The target is LPS-assembly lipoprotein from Paracoccaceae.

Target sequence: MSSPDRRTLLLSGLGFGLAACGFTPAYAPNGPAAGLQGTIRLAEPSDKNAFDFVERMEERLGKPKEARYDLTYRITTTVESVGLQTDNTYTRYSIIGTIDWGVIDHATGERVTGGVARNFTSYSATGSTVAGLSAEEDAGYRLMRMLADQIVTQLVGTASRWAP

Starting binder sequence: QSPAYNLFQYFLQKFRKLRRLYREAKRIPTDTEENRRRRDRLLEQIEDLYEKLMEEFQRFLRRYFRLR

In silico complex, binder last:
């Protein structure tokens, strides 16, 4: 990857030097997530939402060679109209997503943690049908990534309780 | 019925839908400037969606077929 974003990471380098600001990346070598990297296998995705969710989870937690934990999930989404225009039409929509997830110790088969993550994104359906399809796809993609980030935060924040 | 099969079918359905939309947009008459601009905008939007869908499909292939 030759992205200019790596060169703009001078703030990241300053961030390391400014750790006294109380900001620690979850994936720092000595951070709370370091022990979780490569230990959690996601159930195989079978639809687009699950594919986007699993992709983000693996970006954050790594892909295991030999997992200690299996993470299961059930994703549901609904689309709701938001805001009535003066001509009694809706041009904004909200996608609401819920992920019911659990973590199973691979060796024992016991559920060691779990929870429910819920979030939403919105999009505008304006212009052509094609523009609306693009906006909806992007909103759904963003929603799955937001839900994944929420779950990672909970996994990391509670790891001392379930992942000794 | 496998997760990979379901995802493959999702991508096939999306590619077929974009192909239909592209054909429909090409049938818009170019007899007026308004129609020409409408046709060109739709074609460009469909091409953009095709590129995004292709990138997603390539990531799907890399997951199941060790492609980069």
């Amino acid at each position: 990857m030759s992205s200019p974003d790596r060169r703009t990471l001078l703030l990241s380098g300053l961030g390391f030097g400014l750790a006294a600001c109380g900001f620690t990346p979850a994936y720092a070598p000595n951070g709370p997530a370091a022990g979780l990297q490569g230990t959690i296998r996601l159930a195989e995705p079978s639809d687009k939402n699950a594919f986007d969710f699993v992709e983000r989870m693996e970006e954050r937690l790594g892909k295991p060679k030999e997992a200690r934990y299996d993470l299961t999930y059930r994703i549901t989404t609904t689309v709701e109209s938001v805001g009535l225009q003066t001509d009694n039409t809706y041009t904004r929509y909200s996608i609401i997503g819920t992920i019911d997830w659990g973590v199973i110790d691979h060796a024992t088969g016991e559920r060691v943690t779990g929870g429910v993550a819920r979030n939403f994104t919105s999009y505008s359906a304006t212009g052509s049908t094609v523009a609306g399809l693009s906006a909806e796809e992007d909103a759904g993609y963003r929603l799955m990534r937001m839900l994944a980030d929420q779950i990672v935060t909970q996994l990391v924040g509670t790891a001392s309780r379930w992942a000794p | 019925q496998s997760p990979a099969y379901n995802l493959f079918q999702y991508f096939l359905q999306k590619f077929r839908k974009l192909r239909r939309l592209y054909r429909e947009a090409k049938r818009i008459p170019t007899d007026t400037e308004e129609n020409r601009r409408r046709r060109d905008r739709l074609l460009e939007q469909i091409e953009d969606l095709y590129e995004k869908l292709m990138e997603e499909f390539q990531r799907f292939l890399r997951r199941y077929f060790r492609l980069r």

Nothing here is measured, and every structure and outcome comes from a computer prediction.

## Step 1

Q: What do Leu7→His and Tyr10→Phe do in the binder's first helix?

A: Predicted binding is sharply reduced, so the starting design remains the reference, the best so far. Leu7 rests on target Pro45, Asp47 and Phe51, while Tyr10 lies against target Lys48 and hydrogen-bonds to Glu137. His is more polar and Phe lacks the hydroxyl. Either could matter, and the variant has no reliable pose to inspect.

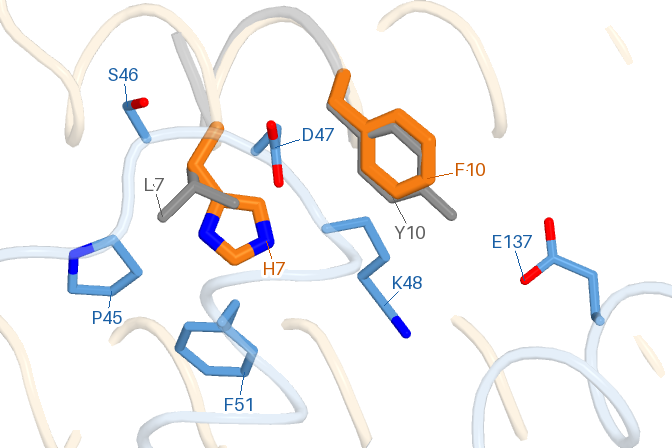
Leu7→His and Tyr10→Phe overlaid on the reference near target Phe51 and Glu137, with old side chains gray, new ones orange and target residues blue. These views use one predicted model apiece and draw its polar contacts as dashes; the description keeps to bonds found in a majority of the models.

## Step 2

Q: How does the binder fare with Asn6→Ser and, in its second helix, Arg63→Val?

A: It is a much poorer predicted binder, with an uncertain pose. Asn6 only grazes target Ser46, but Arg63 forms salt bridges with target Glu44 and Glu58 and leans on Phe51. Short, uncharged Val cannot replace those bridges, making it the likelier cause.

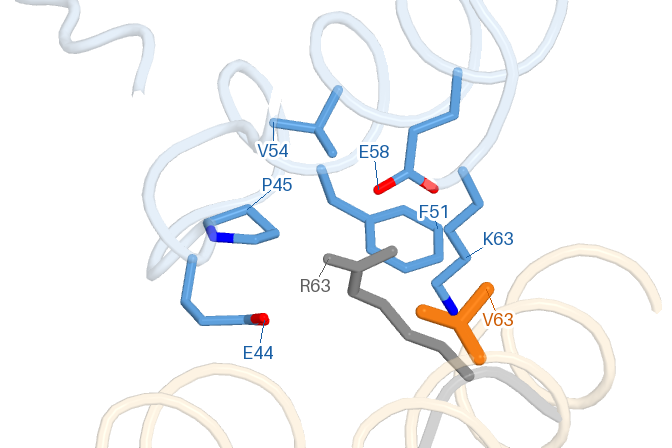
Arg63→Val overlaid on the reference near target Glu44, Phe51 and Glu58.

## Step 3

Q: What follows from Lys52→Glu in the second helix?

A: The swap is computed to be strongly unfavorable, and the binder's placement becomes unclear. Lys52 merely brushes target Ser134, which explains little. The new negative charge may be repelled by acidic target residues nearby, such as Glu137.

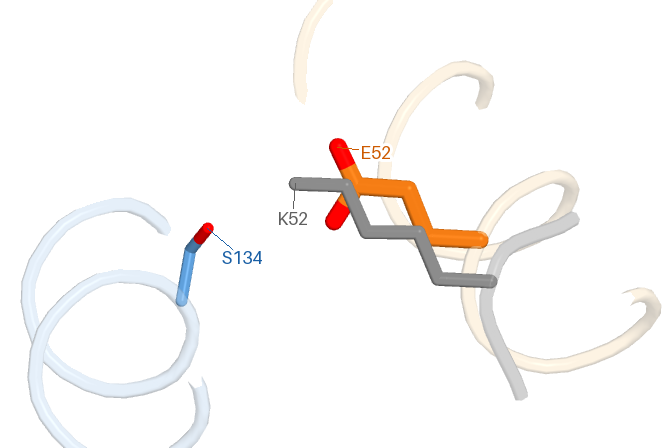
Lys52→Glu beside target Ser134.

## Step 4

Q: What about Arg59→Gly, farther along that helix?

A: This is predicted to diminish binding greatly, leaving no trustworthy pose. Arg59 lies against target Glu55 and forms a salt bridge with it. Gly has no side chain to do either and may also loosen the helix.

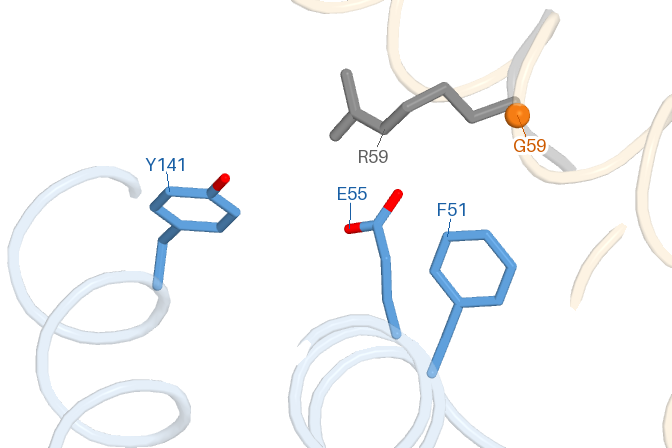
Arg59→Gly with target Phe51, Glu55 and Tyr141.

## Step 5

Q: How do Ile46→Tyr and Leu49→Gln affect the second helix's fit?

A: Predicted binding is heavily reduced, and the model cannot settle on a pose. Both original residues touch target Val130, and Leu49 also meets Ser134. Bulky Tyr may crowd this patch, or polar Gln may cover it poorly.

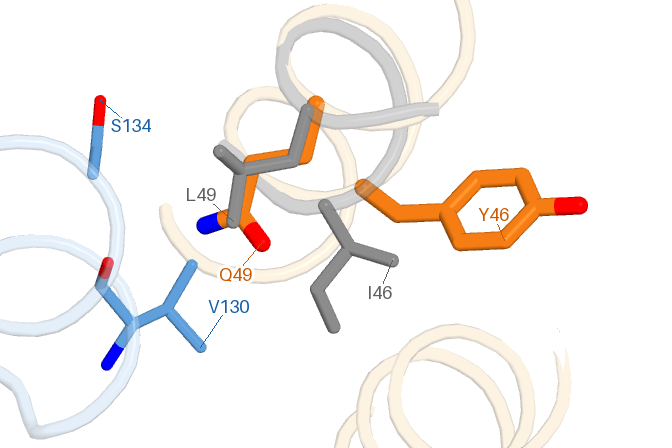
Ile46→Tyr and Leu49→Gln overlaid on the reference near target Val130 and Ser134.

## Step 6

Q: What does Leu21→Phe do in the first helix?

A: It gives a better predicted binder, which becomes the reference. Leu21 hardly reaches target Val130 and Leu133, whereas Phe sits against Thr129 and Val130. The larger ring probably fills a gap and buries more nonpolar surface.

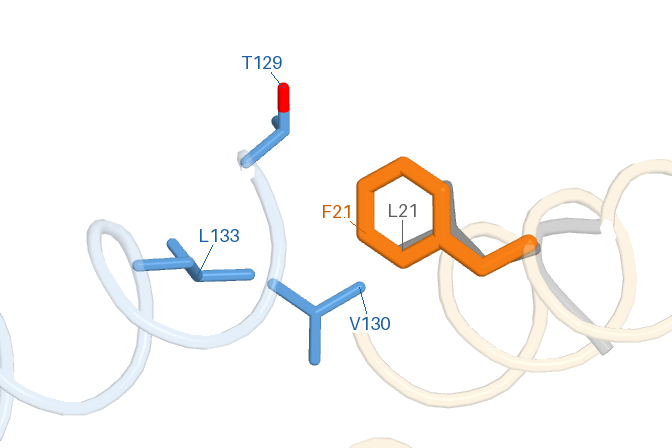
Leu21→Phe with target Thr129, Val130 and Leu133.

## Step 7

Q: And Tyr64→Phe, near the end of the second helix?

A: Predicted binding is improved, and the swap is carried forward. Tyr64 hydrogen-bonds to target Glu44, while Phe simply rests against it. Elsewhere, binder Gln45 loses contact with target Val130, and binder Lys52 loses a salt bridge that the reference makes with target Asp138. These losses do not explain the gain, though an exposed hydrogen bond may be worth little when water competes for it.

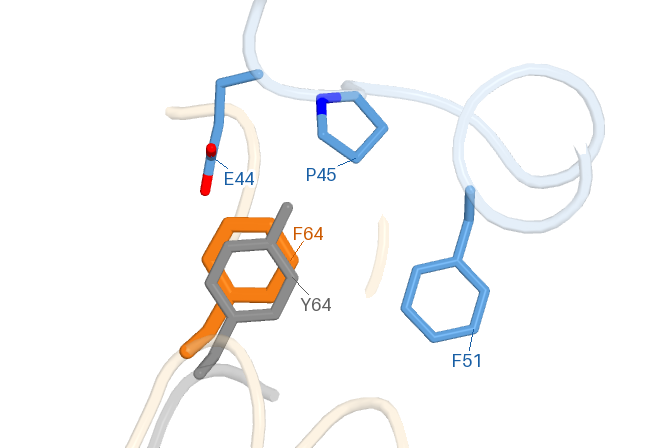
Tyr64→Phe with target Glu44, Pro45 and Phe51.

## Step 8

Q: What happens with Phe21→Arg and Leu49→Ser, one on each helix?

A: The pair is computed to be highly unfavorable, and the reference stands. Phe21 covers target Thr129 and Val130, and Leu49 lies on Leu133 and Ser134. Neither polar replacement keeps a steady contact, and the binder adopts a different pose, suggesting that this nonpolar patch helps hold it in place.

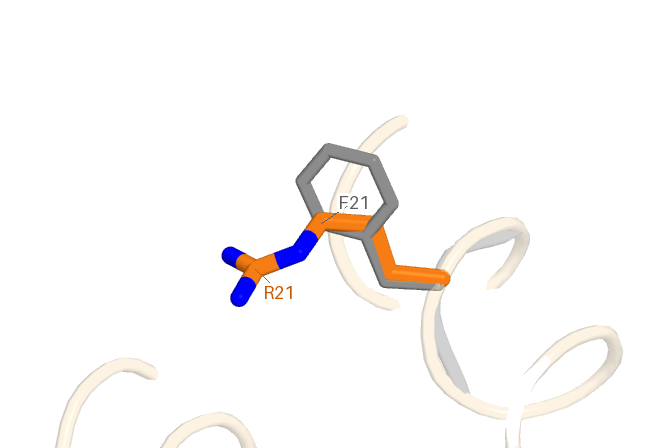
Phe21→Arg, with the old binder overlaid on the new pose and no target residue close enough to draw.

## Step 9

Q: What comes of Ile46→Phe with Arg59→Ser, both in the second helix?

A: The result is a far poorer predicted binder. Phe46 loses the contact Ile makes with target Val130, and Ser59 offers target Glu55 a hydrogen bond instead of a salt bridge. Binder Pro3, Tyr10 and Phe21 also lose their links to target Glu44, Glu137 and Thr129, respectively. Either swap could be behind this wider loosening.

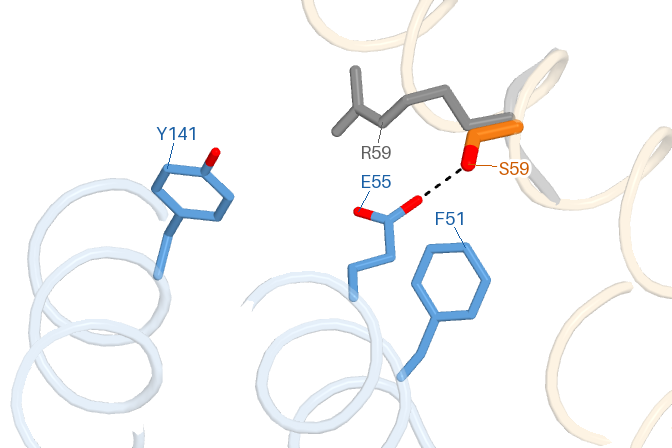
Arg59→Ser with target Phe51, Glu55 and Tyr141.

## Step 10

Q: How does Ile46→Val fare on its own?

A: Predicted binding is essentially unchanged, and Ile stays. Val still touches target Val130, which gains a contact with binder Gln45 and loses one with binder Leu42. Ile's extra carbon seems dispensable.

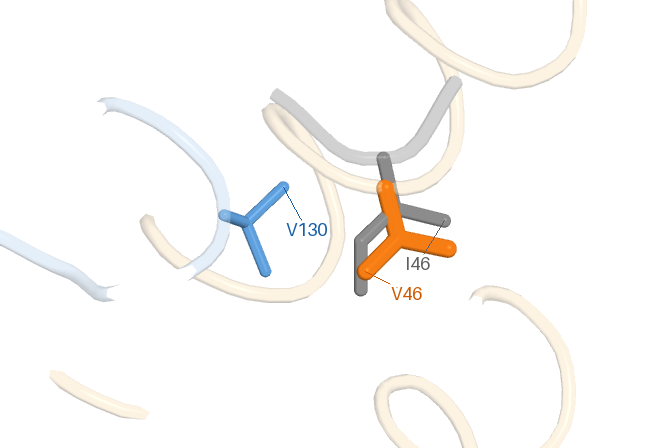
Ile46→Val beside target Val130.

## Step 11

Q: What is the effect of Asn6→Gln and Gln45→Arg, on opposite helices?

A: Together they are predicted to diminish binding severely, so neither is kept. Gln6 rests on target Ser46, which Asn only skims, and binder Leu7 joins it there. Arg45 lies on target Val130 and Ala131 but gives up Gln's hydrogen bond to Ser128. That lost bond, or a charge against nonpolar residues, may outweigh the added contacts.

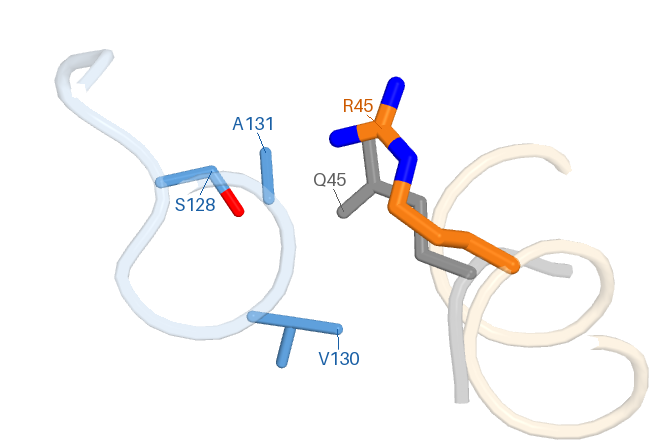
Gln45→Arg with target Ser128, Val130 and Ala131.

## Step 12

Q: Where do Ile46→Thr and Tyr50→Arg, a helical turn apart, leave the design?

A: They are predicted to boost binding, and both enter the reference. Thr46 touches target Val130 more lightly than Ile does, while binder Gln45 regains its contact there. Neither Tyr50 nor Arg50 has a steady target partner. The contacts offer no clear explanation, and neither swap can be credited alone.

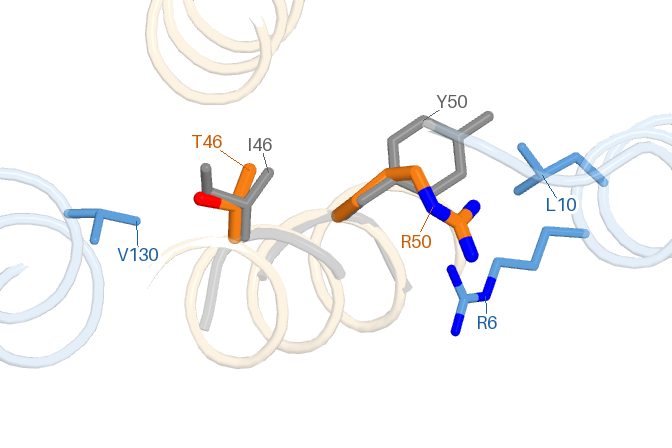
Ile46→Thr and Tyr50→Arg with target Arg6, Leu10 and Val130, the old binder overlaid on the new pose.

## Step 13

Q: What do Leu7→Arg and Phe60→Leu do where the two helices run alongside each other?

A: Predicted binding is drastically reduced, and no dependable pose emerges. Both original residues press on target Phe51, with Leu7 also touching Asp47. Adding a charge on one side and removing a ring on the other plausibly spoils this hydrophobic cluster.

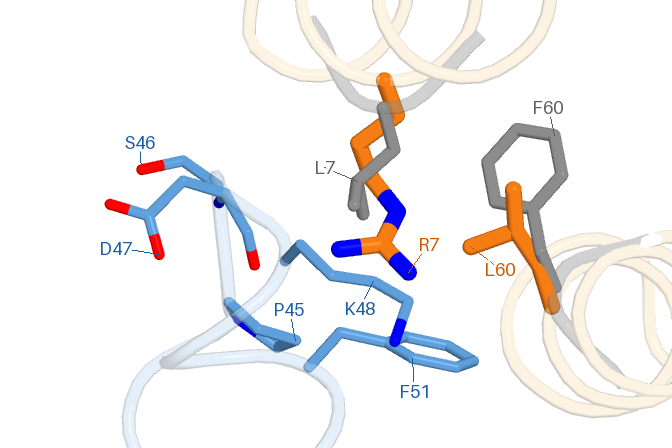
Leu7→Arg and Phe60→Leu overlaid on the reference near target Asp47 and Phe51.

## Step 14

Q: What about Leu12→Met in the first helix?

A: The swap is computed to be roughly neutral and is not kept. Neither side chain holds a target contact, so exchanging two similar nonpolar residues probably leaves the interface undisturbed.

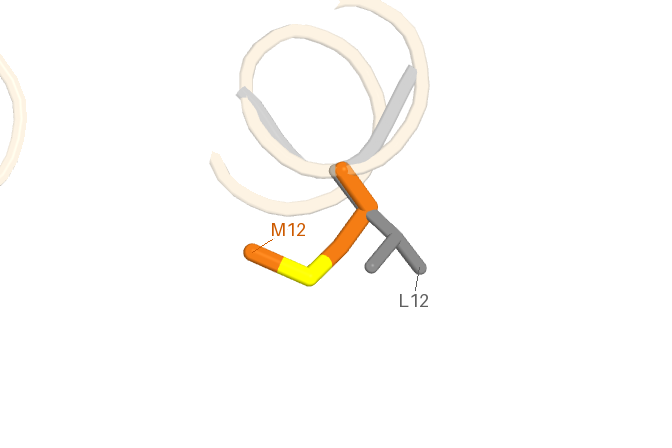
Leu12→Met, with no target residue close enough to draw.

## Step 15

Q: How does Glu55→Phe in the binder's second helix turn out?

A: It makes a poorer predicted binder, so Glu stays. Neither residue contacts the target steadily. Binder Leu49 gains a contact with target Val130, but binder Glu56 moves close to the similarly charged target Glu137. Repulsion might contribute, although the starting design has that pairing too.

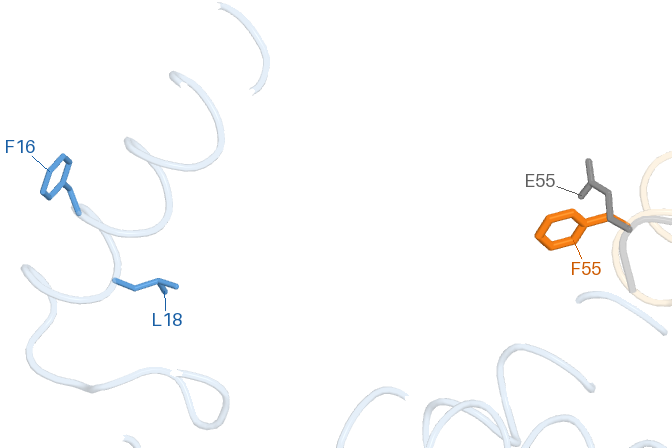
Binder Glu55→Phe with target Phe16 and Leu18.

## Step 16

Q: What does Arg59→Asn do in the same helix?

A: Predicted binding is reduced, and Arg is retained. Asn hydrogen-bonds to target Glu55 but loses Arg's salt bridge and close packing. Taken with the Gly and Ser variants, this suggests that the position needs reach and positive charge.

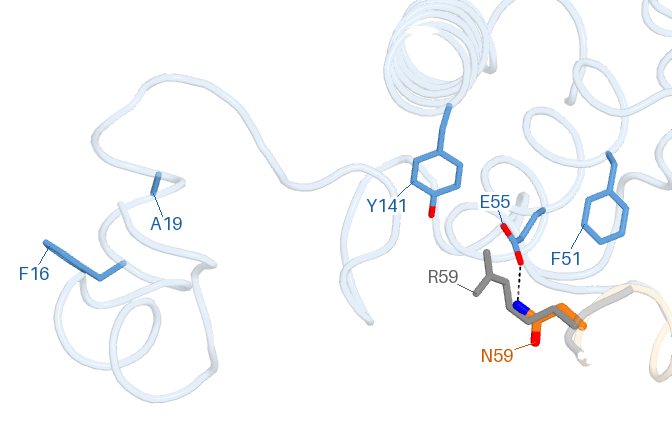
Arg59→Asn with target Phe51, Glu55 and Tyr141.

## Step 17

Q: What follows from Arg62→Val, late in the second helix?

A: Predicted binding stays about level, and the reference is unaltered. Unlike its neighbor Arg63, binder Arg62 has no steady target partner, and Val finds none, so this charge appears expendable.

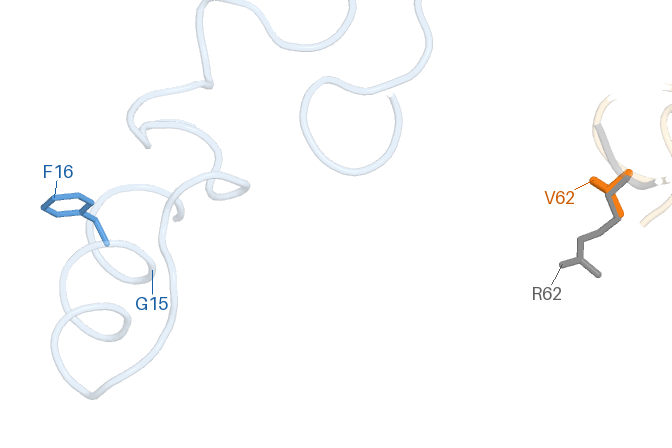
Arg62→Val with target Gly15 and Phe16.

## What the predictions favor

The best design comes from step 12 and carries Leu21→Phe, Ile46→Thr, Tyr50→Arg and Tyr64→Phe. It is a far better predicted binder than the start, with a confidently modelled interface.

Final binder sequence: QSPAYNLFQYFLQKFRKLRRFYREAKRIPTDTEENRRRRDRLLEQTEDLREKLMEEFQRFLRRFFRLR

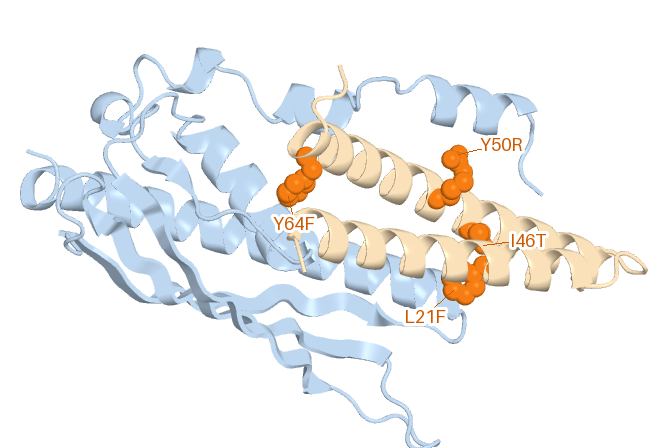
The whole final complex, with the target pale blue, the binder pale orange and side chains that differ from the start as orange spheres.

The predictions favor nonpolar cover at two sites. Binder Leu7 and Phe60 meet target Phe51, with Phe64 nearby against Glu44. Binder Phe21, Leu42 and Leu49 cover the target stretch from Thr129 to Ser134, where the ring at 21 outperforms Leu. Binder position 46 accepts Ile, Val or Thr.

Around these patches, the predictions favor long, positive side chains facing the target's acids: binder Arg59 to Glu55, Arg63 to Glu44 and Glu58, and Lys14 to Glu137. Binder Glu56 pairs with target Lys48, and binder Tyr10 and Gln45 hydrogen-bond to target Glu137 and Ser128, though these roles are not tested singly.

The clearest things to avoid in the binder are Glu at 52, short neutral residues at 59 and Phe at 55. Paired swaps also caution, less firmly, against polar or charged residues at 7, 21 and 49, aromatic rings at 46, Arg at 45 and losing Arg63.